The binder covered a patch of the DUF6993 domain-containing protein from Microbacteriaceae where several strands met their flanking loops. The strands offered leucines beside polar and acidic side chains, and the loops offered further hydrophobic side chains and backbone groups available for hydrogen bonding.

Target sequence: MVANGTAEQEKPFFDQVNGKLFASNGSANGRDIIDNLVASGFVKADMQVTPDKTSIGGNADSILFSVKIGDSCLLGQHGGAGYESSVQKALANGTCLIGKTRPIDW

Starting minibinder, 74 residues: SLKRELKDLVKEIEKKRNIDLDEEVILKELGSRKKAIKVLKRLKDKGSDLGLMDFQNAIQKAAADEDEDEDEDD

A model of the two together, with the target as the first chain:
């Protein structure tokens, strides 16, 4: 992990941590994803995650999750189509995800 | 109304992608309901098979584009 690193600098590590989790647990839920990132040194207070189930269609097709670093966001997506990630600027409201998120209250 | 039209459009996208979107976050990102409707219609038609992350990236790129006309359509 790069101390004081930018989102771009942290992305390879972010991907390694997530890739390891998903290789060992392809059904990892939002809690598993967040706990794994925390264990790896990312700041829990700067994270967001979407719920495991939507209010409309039951199980979500994928889970989106994010770590805000400065004015940028590390975004991850995992589901039936696999794992993808991106670095993007924070949204105008200062958060990382356009979807409704669940509280990270554990 | 623009408020109803945006709400219906967001619901349509939520159903198609089986996700819950935060309309207020999208509205704040795009700056107006008129722009939000225009952008979301375009993305729905052309990006319907994109993942949510790609969809979000497209919204952020559209938010940075300030070249659209200010005239209202009927």
């Amino acid at each position: 992990m790069v101390a004081n690193g930018t989102a771009e600098q942290e992305k390879p590590f972010f991907d390694q941590v997530n890739g390891k989790l998903f290789a060992s647990n392809g059904s990892a839920n939002g809690r598993d994803i967040i706990d794994n990132l925390v264990a790896s040194g990312f700041v829990k207070a700067d994270m967001q995650v979407t719920p495991d189930k939507t209010s409309i269609g039951g199980n979500a097709d994928s889970i989106l999750f994010s770590v805000k670093i400065g004015d940028s966001c590390l975004l991850g997506q995992h589901g039936g189509a696999g794992y993808e990630s991106s670095v993007q600027k924070a949204l105008a409201n200062g958060t990382c995800l356009i979807g409704k998120t669940r509280p990270i209250d554990w | 109304s623009l408020k109803r039209e945006l709400k219906d459009l967001v619901k349509e996208i939520e159903k198609k992608r089986n996700i819950d979107l935060d309309e207020e976050v999208i509205l704040k990102e795009l700056g107006s309901r008129k722009k939000a409707i225009k952008v979301l219609k375009r993305l729905k038609d052309k990006g319907s098979d994109l993942g949510l992350m790609d969809f979000q990236n497209a919204i952020q790129k559209a938010a940075a584009d300030e070249d659209e006309d200010e005239d209202e359509d009927d």

All structures and binding effects here were inferred by computation, not observed in experiments. Each round made substitutions in the working design, the best one so far. Residues belong to the binder unless marked as the target's.

## Round 1: Positions 18 and 51

Methionine went in place of Asn18, which hydrogen-bonded to target Thr54 and Asn59, and asparagine in place of Gly51, which grazed target Gln77. These loop substitutions left the ranking about level and were dropped. Met18 lay against target Ile56 and Gly58, and Asn51 hydrogen-bonded to target Gln77, so gains may have offset losses.

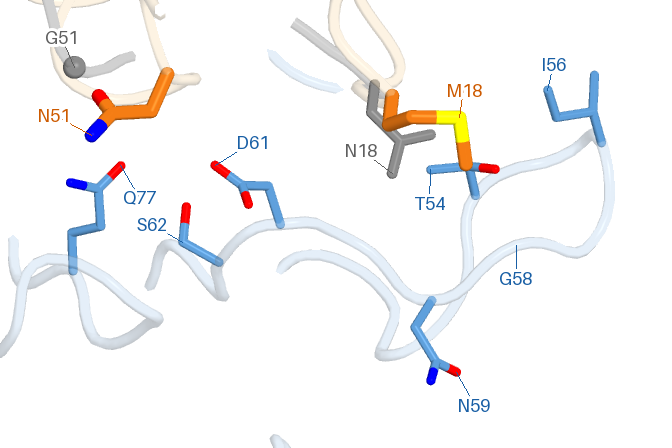
Methionine at 18 and asparagine at 51 (orange, with the old residues gray) near target Thr54, Ile56, Asn59 and Gln77 (blue). Only one of the repeated predictions is pictured each time, with dashes for its possible hydrogen bonds; the description keeps to bonds found in a majority of the models.

## Round 2: Positions 26 and 52

Histidine was tried in place of Ile26, on helix 2 near target Ile98, with isoleucine in place of Leu52, on helix 4 against target Leu64 and Gln77. The variant ranked far worse. It could not be placed reliably on the target, leaving no contacts to explain why.

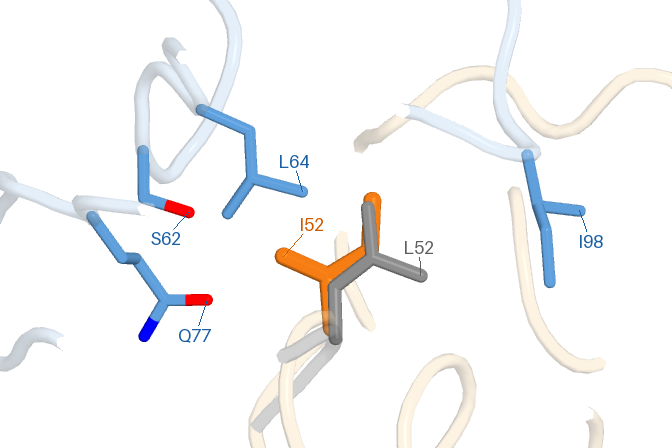
Isoleucine in place of Leu52, with target Leu64 and Gln77.

## Round 3: Positions 25, 26 and 60

Histidine replaced Val25, which touched target Asn93 and Ile98; valine replaced Ile26; and serine replaced Gln60, which reached from helix 4 to target Lys89 and Leu91. A weaker binder was expected. His25 made new hydrogen bonds, but the short Ser60 lost the bond to the target's Lys89 backbone, and Asp22 lost its own to target Ile98, perhaps outweighing them.

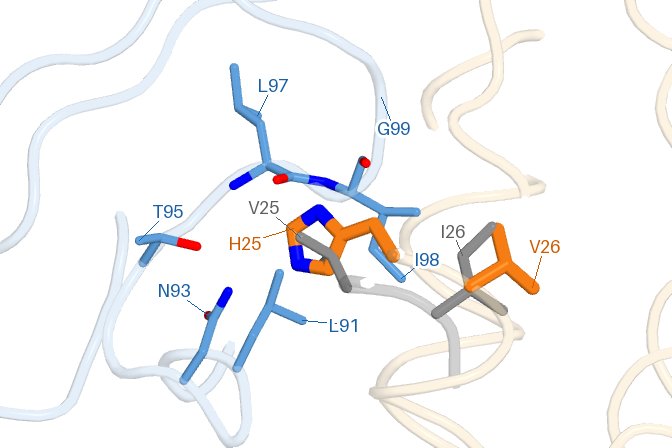
Histidine at 25 and valine at 26, with target Asn93 and Ile98.

## Round 4: Positions 17 and 28

Glutamate took the place of Arg17, on helix 1 near target Asp61, and glutamine that of Lys28, which rested on target Ala92 and Asn93. The ranking hardly moved, and the starting design stayed. Glu17 hydrogen-bonded to target Asp61, Ser62 and Gln77, but positions 25 and 28 lost their packing, possibly an even trade.

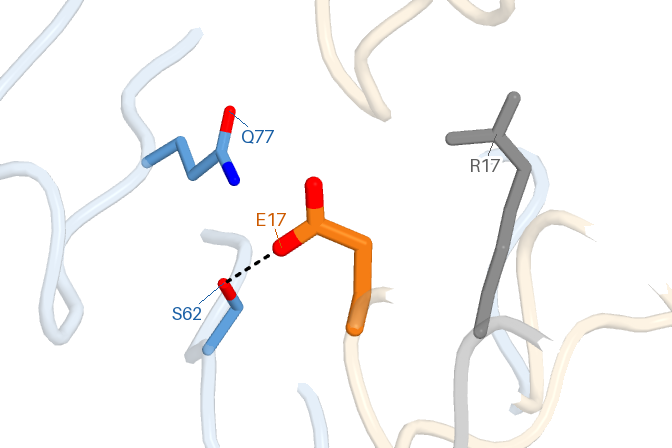
Glutamate in place of Arg17, with target Ser62 and Gln77.

## Round 5: Positions 29 and 57

Serine replaced Glu29, which held target Leu91 and Ala92 from helix 2, and glutamine replaced Asn57, on helix 4 near target Gln88. The pair ranked about the same and was set aside. Neither new side chain made much contact, and added packing along helix 4 may have made up for losses along helix 2.

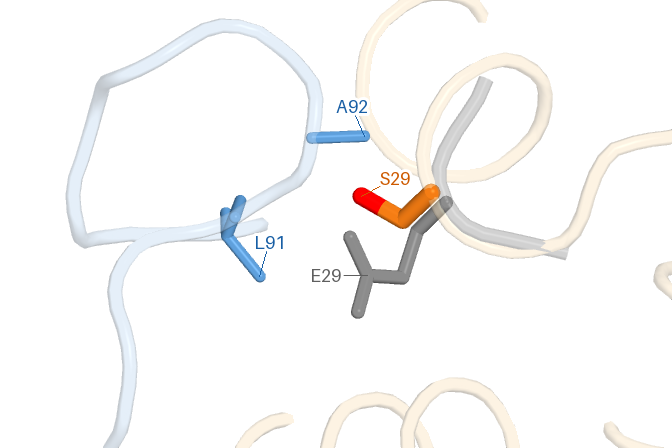
Serine in place of Glu29, with target Leu91 and Ala92.

## Round 6: Positions 18 and 54

Isoleucine went in place of the hydrogen-bonding Asn18, and tyrosine in place of Asp54, whose negative charge on helix 4 lay near that of target Glu84. Predicted binding was essentially unchanged, so neither was kept. Neither new residue engaged the target firmly, and relief from repulsion perhaps balanced the lost bonds.

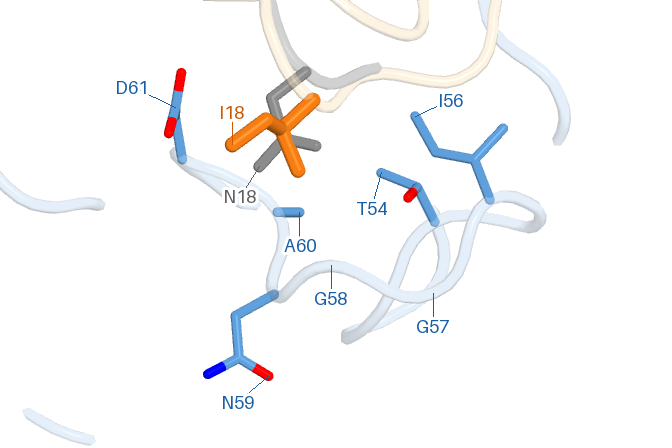
Isoleucine in place of Asn18, with target Thr54, Asn59 and Asp61.

## Round 7: Positions 18 and 56

Glutamate replaced Asn18, and valine replaced Gln56, which hydrogen-bonded from helix 4 to the target backbone at Cys96 and Ile98. This design ranked worse. Valine still touched target Ile98 but could not make those bonds, while Glu18 brought a like charge near target Asp61. Either could have been responsible.

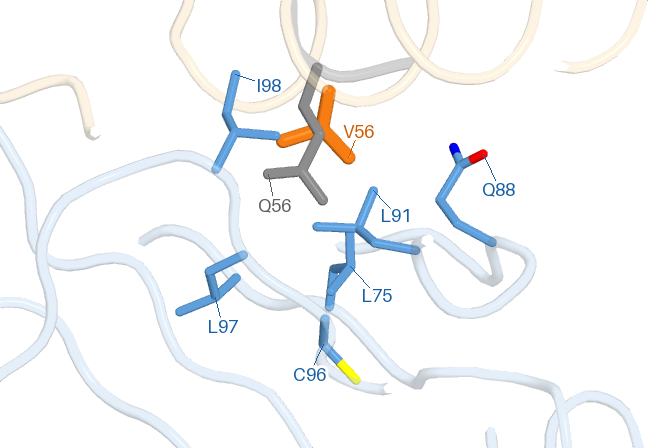
Valine in place of Gln56, with target Cys96, Leu97 and Ile98.

## Round 8: Positions 17 and 57

Tyrosine was tried in place of Arg17 and lysine in place of Asn57, residues that only brushed target Asp61 and Gln88, respectively. Expected to be a stronger binder, this became the working design. Tyr17 remained peripheral, whereas Lys57 formed a salt bridge with target Glu84, and Asp54 no longer sat close to that acid. Charge pairing was the likelier cause, though it was not tested alone.

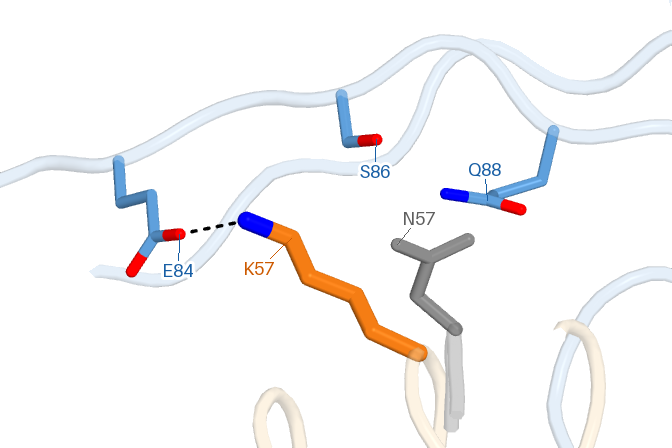
Lysine in place of Asn57, with target Glu84, Ser86 and Gln88.

## Round 9: Positions 21, 29 and 59

Phenylalanine replaced the loop residue Leu21, by then only skimming target Ile98; aspartate replaced Glu29, against target Leu91 and Ala92; and glutamine replaced Ile59, on helix 4 against target Ile98. The result ranked far worse. Phe21 reached target Ile98 and Asp29 kept the hydrogen bond, but positions 25 and 59 loosened from that isoleucine, possibly leaving it poorly covered.

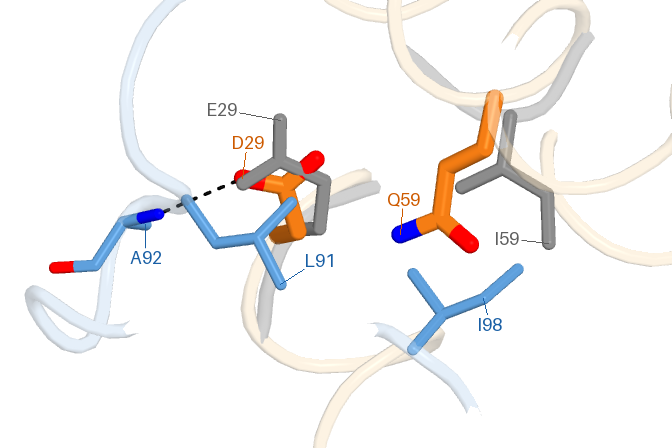
Aspartate at 29 and glutamine at 59, with target Leu91, Ala92 and Ile98.

## Round 10: Positions 20 and 60

Tryptophan went in place of Asp20, a loop residue against target Thr54, Ser55 and Lys100, and tyrosine in place of Gln60, which contacted target Gln88, Lys89 and Leu91. The prediction was for a weaker binder. Trp20 reached target Pro51, but hydrogen bonds to target Ser55 and Lys89 disappeared, and the rings apparently did not compensate.

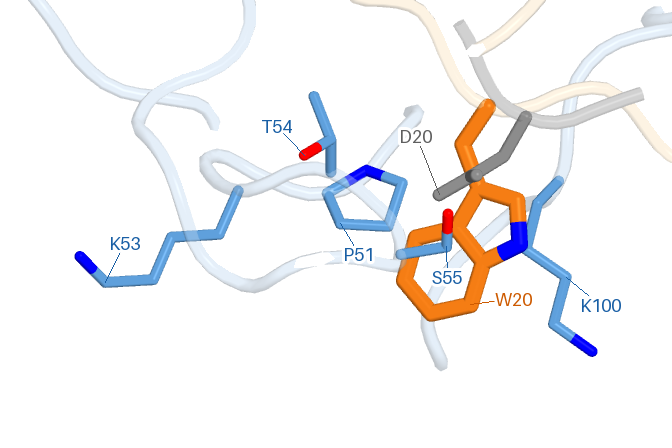
Tryptophan in place of Asp20, with target Pro51, Ser55 and Lys100.

## Round 11: Positions 51 and 70

Threonine replaced Gly51 and glycine replaced Glu70, both loop positions without lasting target contact. The variant ranked better, and both substitutions were carried forward. Thr51 hydrogen-bonded to target Gln77, Gly70 stayed off the interface, and Asp54 again approached target Glu84. The bond may have helped, although Asn51 had made one in round 1 without a net gain.

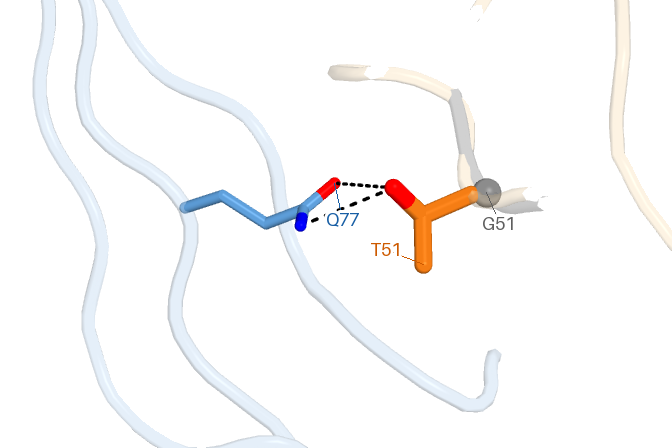
Threonine in place of Gly51, with target Gln77.

## Round 12: Positions 13, 20 and 34

Methionine took the place of Asp20, the hydrogen-bond partner of target Ser55. Away from the interface, valine replaced Ile13 on helix 1 and arginine replaced Lys34 on helix 3. A stronger binder was expected, so all three joined the working design. Met20 gave up the serine bonds, kept the backbone bond to target Lys100 and reached target Pro51. Flexible nonpolar packing plausibly suited this loop, but tryptophan had made the same contacts, so they were not a full explanation.

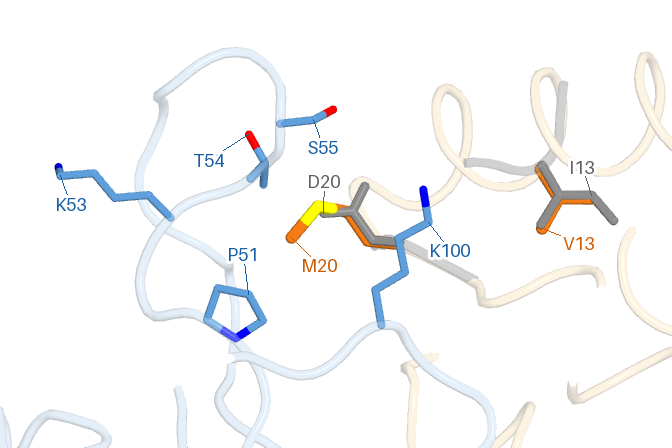
Methionine at 20 and valine at 13, with target Pro51, Thr54, Ser55 and Lys100.

## Round 13: Positions 51 and 52

Glutamine replaced Thr51, the partner of target Gln77, and isoleucine replaced Leu52, which lay on target Leu64 and Gly99. Together they ranked worse. Gln51 hydrogen-bonded to target Ser62 instead, and Ile52 lost target Gly99, suggesting a poorer fit for one or both.

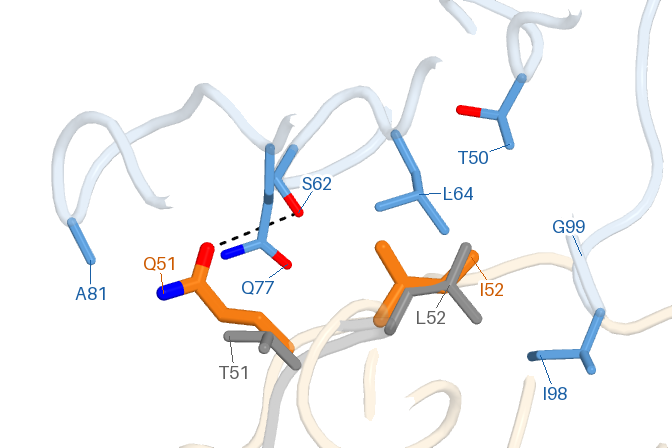
Glutamine at 51 and isoleucine at 52, with target Ser62, Leu64 and Gln77.

## Round 14: Positions 53 and 56

Isoleucine went in place of Met53, which stretched from helix 4 across target Leu64, Leu75, Gly76, Gln77, Glu84 and Ser85, and lysine in place of Gln56, bonded to target Cys96 and Ile98. A much weaker binder was expected. Ile53 lost target Leu64, and Lys56 bonded to target Gln88 and Lys89 instead. Disturbing two well-connected positions probably cost more than the new bonds returned.

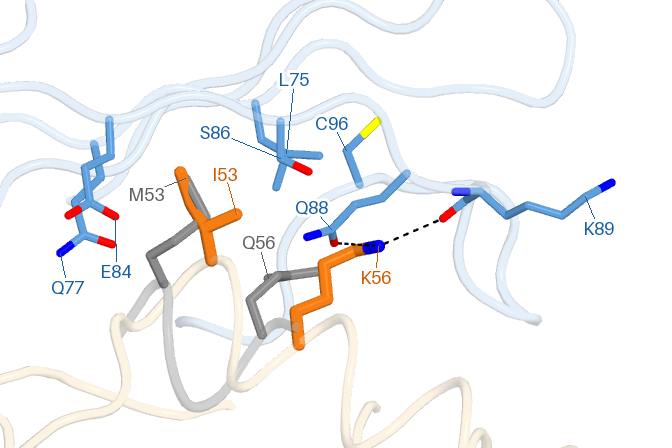
Isoleucine at 53 and lysine at 56, with target Leu75, Gln77, Gln88 and Cys96.

## Round 15: Positions 29 and 52

Glutamine was tried in place of Glu29, beside target Leu91 and Ala92, with isoleucine again in place of Leu52. The design ranked worse. Gln29 preserved the glutamate's contacts, while Ile52 again missed target Gly99. That cast suspicion on isoleucine, which branches closer to the backbone than leucine does.

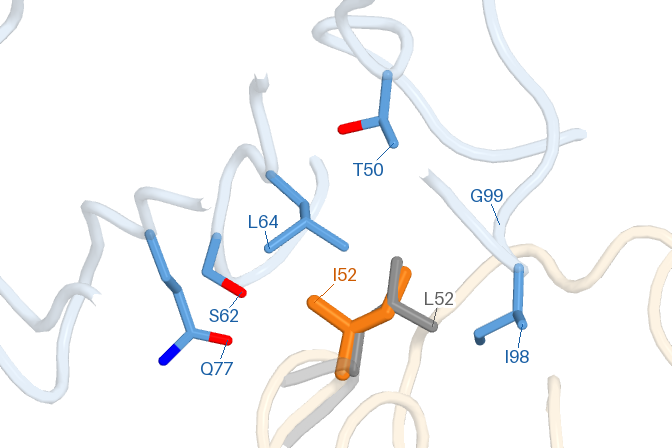
Isoleucine in place of Leu52, with target Leu64 and Gly99.

## Round 16: Positions 20, 22 and 53

Tryptophan replaced Met20, on the target's Pro51 loop; glutamine replaced Asp22, a loop residue against target Ile98 and Lys100; and tyrosine replaced Met53, on the target's strands. Predicted binding weakened. Both loop positions kept their contacts, but Tyr53, despite new hydrogen bonds, lost target Leu75 and Gly76, and the Lys57 salt bridge broke. The ring may have been too rigid for that surface.

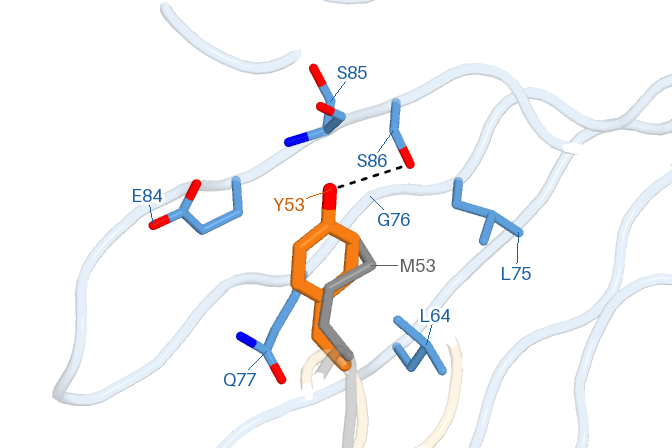
Tyrosine in place of Met53, with target Leu75, Gly76, Glu84 and Ser86.

## Round 17: Positions 20 and 29

Serine took the place of Met20, which spanned target Pro51, Thr54, Ser55 and Lys100, and tyrosine that of Glu29, bonded to the target's Ala92 backbone. This pair ranked far worse. Ser20 retained only its backbone bond, Tyr29 made no hydrogen bond, and Lys28 lost its packing, so both sites probably suffered.

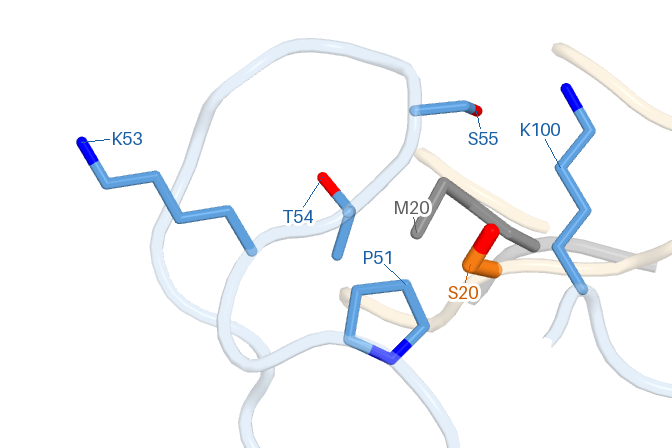
Serine in place of Met20, with target Pro51, Thr54, Ser55 and Lys100.

## Round 18: Positions 25, 52 and 55

Alanine replaced Val25, against target Ile98; phenylalanine replaced Leu52, against target Leu64 and Gly99; and methionine replaced Phe55, which grazed target Ile98 from helix 4. The variant was expected to be a weaker binder. Phe52 covered more surface, but Ala25 and Met55 did not engage target Ile98, and Thr51 lost its hydrogen bond. Those losses may have dominated.

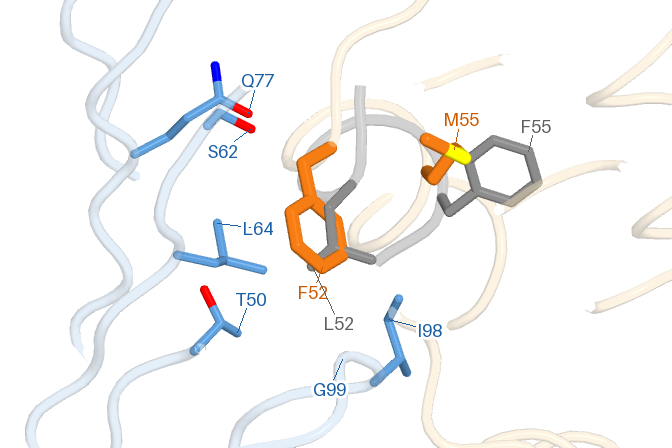
Phenylalanine at 52 and methionine at 55, with target Thr50, Leu64 and Ile98.

## Round 19: Positions 52 and 60

Methionine went in place of Leu52, and leucine in place of Gln60, bonded to the target's Lys89 backbone. The ranking was far worse. Met52 exchanged target Gly99 for Ile98, while Leu60 kept the packing but could not supply the bond, perhaps leaving a target backbone group without a partner.

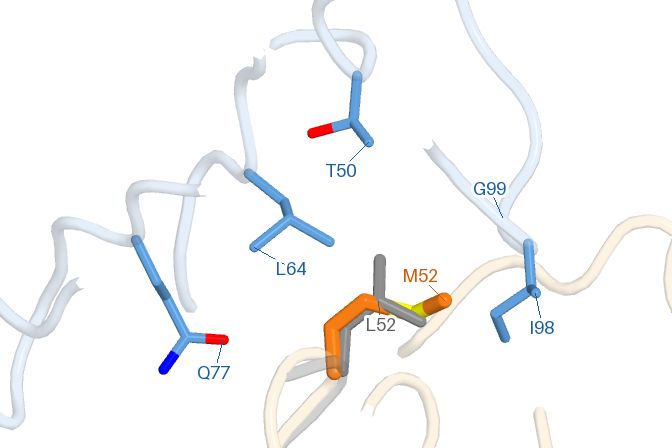
Methionine in place of Leu52, with target Leu64, Ile98 and Gly99.

## The resulting design

The best design came from round 12 and ranked far better than the start, with a confidently predicted interface. It carried Val13, Tyr17, Met20, Arg34, Thr51, Lys57 and Gly70.

Final sequence: SLKRELKDLVKEVEKKYNIMLDEEVILKELGSRRKAIKVLKRLKDKGSDLTLMDFQKAIQKAAADEDEDGDEDD

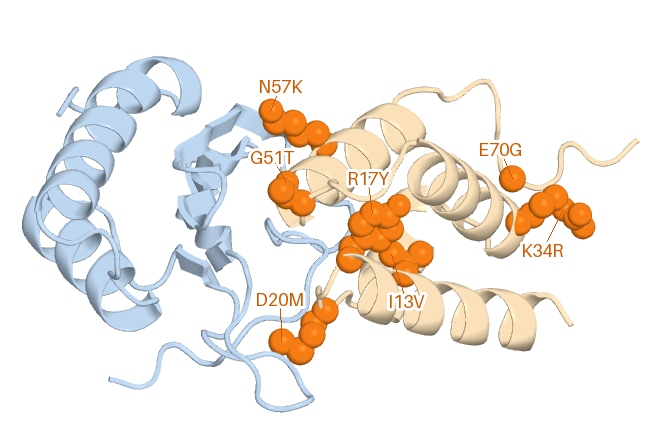
The final complex, with the target pale blue, the binder pale orange and the substituted side chains as orange spheres.

No substitution was tested alone, so preferences at single positions remained inferences. On the target's strands, the predictions favored leucine at 52 and methionine at 53 for nonpolar packing, a small hydrogen-bonding residue at 51 for target Gln77, and a positive charge at 57 opposite target Glu84. On its loops, they favored flexible methionine at 20, aliphatic side chains at 25, 26 and 59 around target Ile98, and polar ones long enough to reach the target backbone, as Glu29, Gln56 and Gln60 were.

They disfavored designs that removed either glutamine's hydrogen bonds, reshaped Leu52 or Met53, shrank Met20 to serine, or placed an acid at 18 beside target Asp61.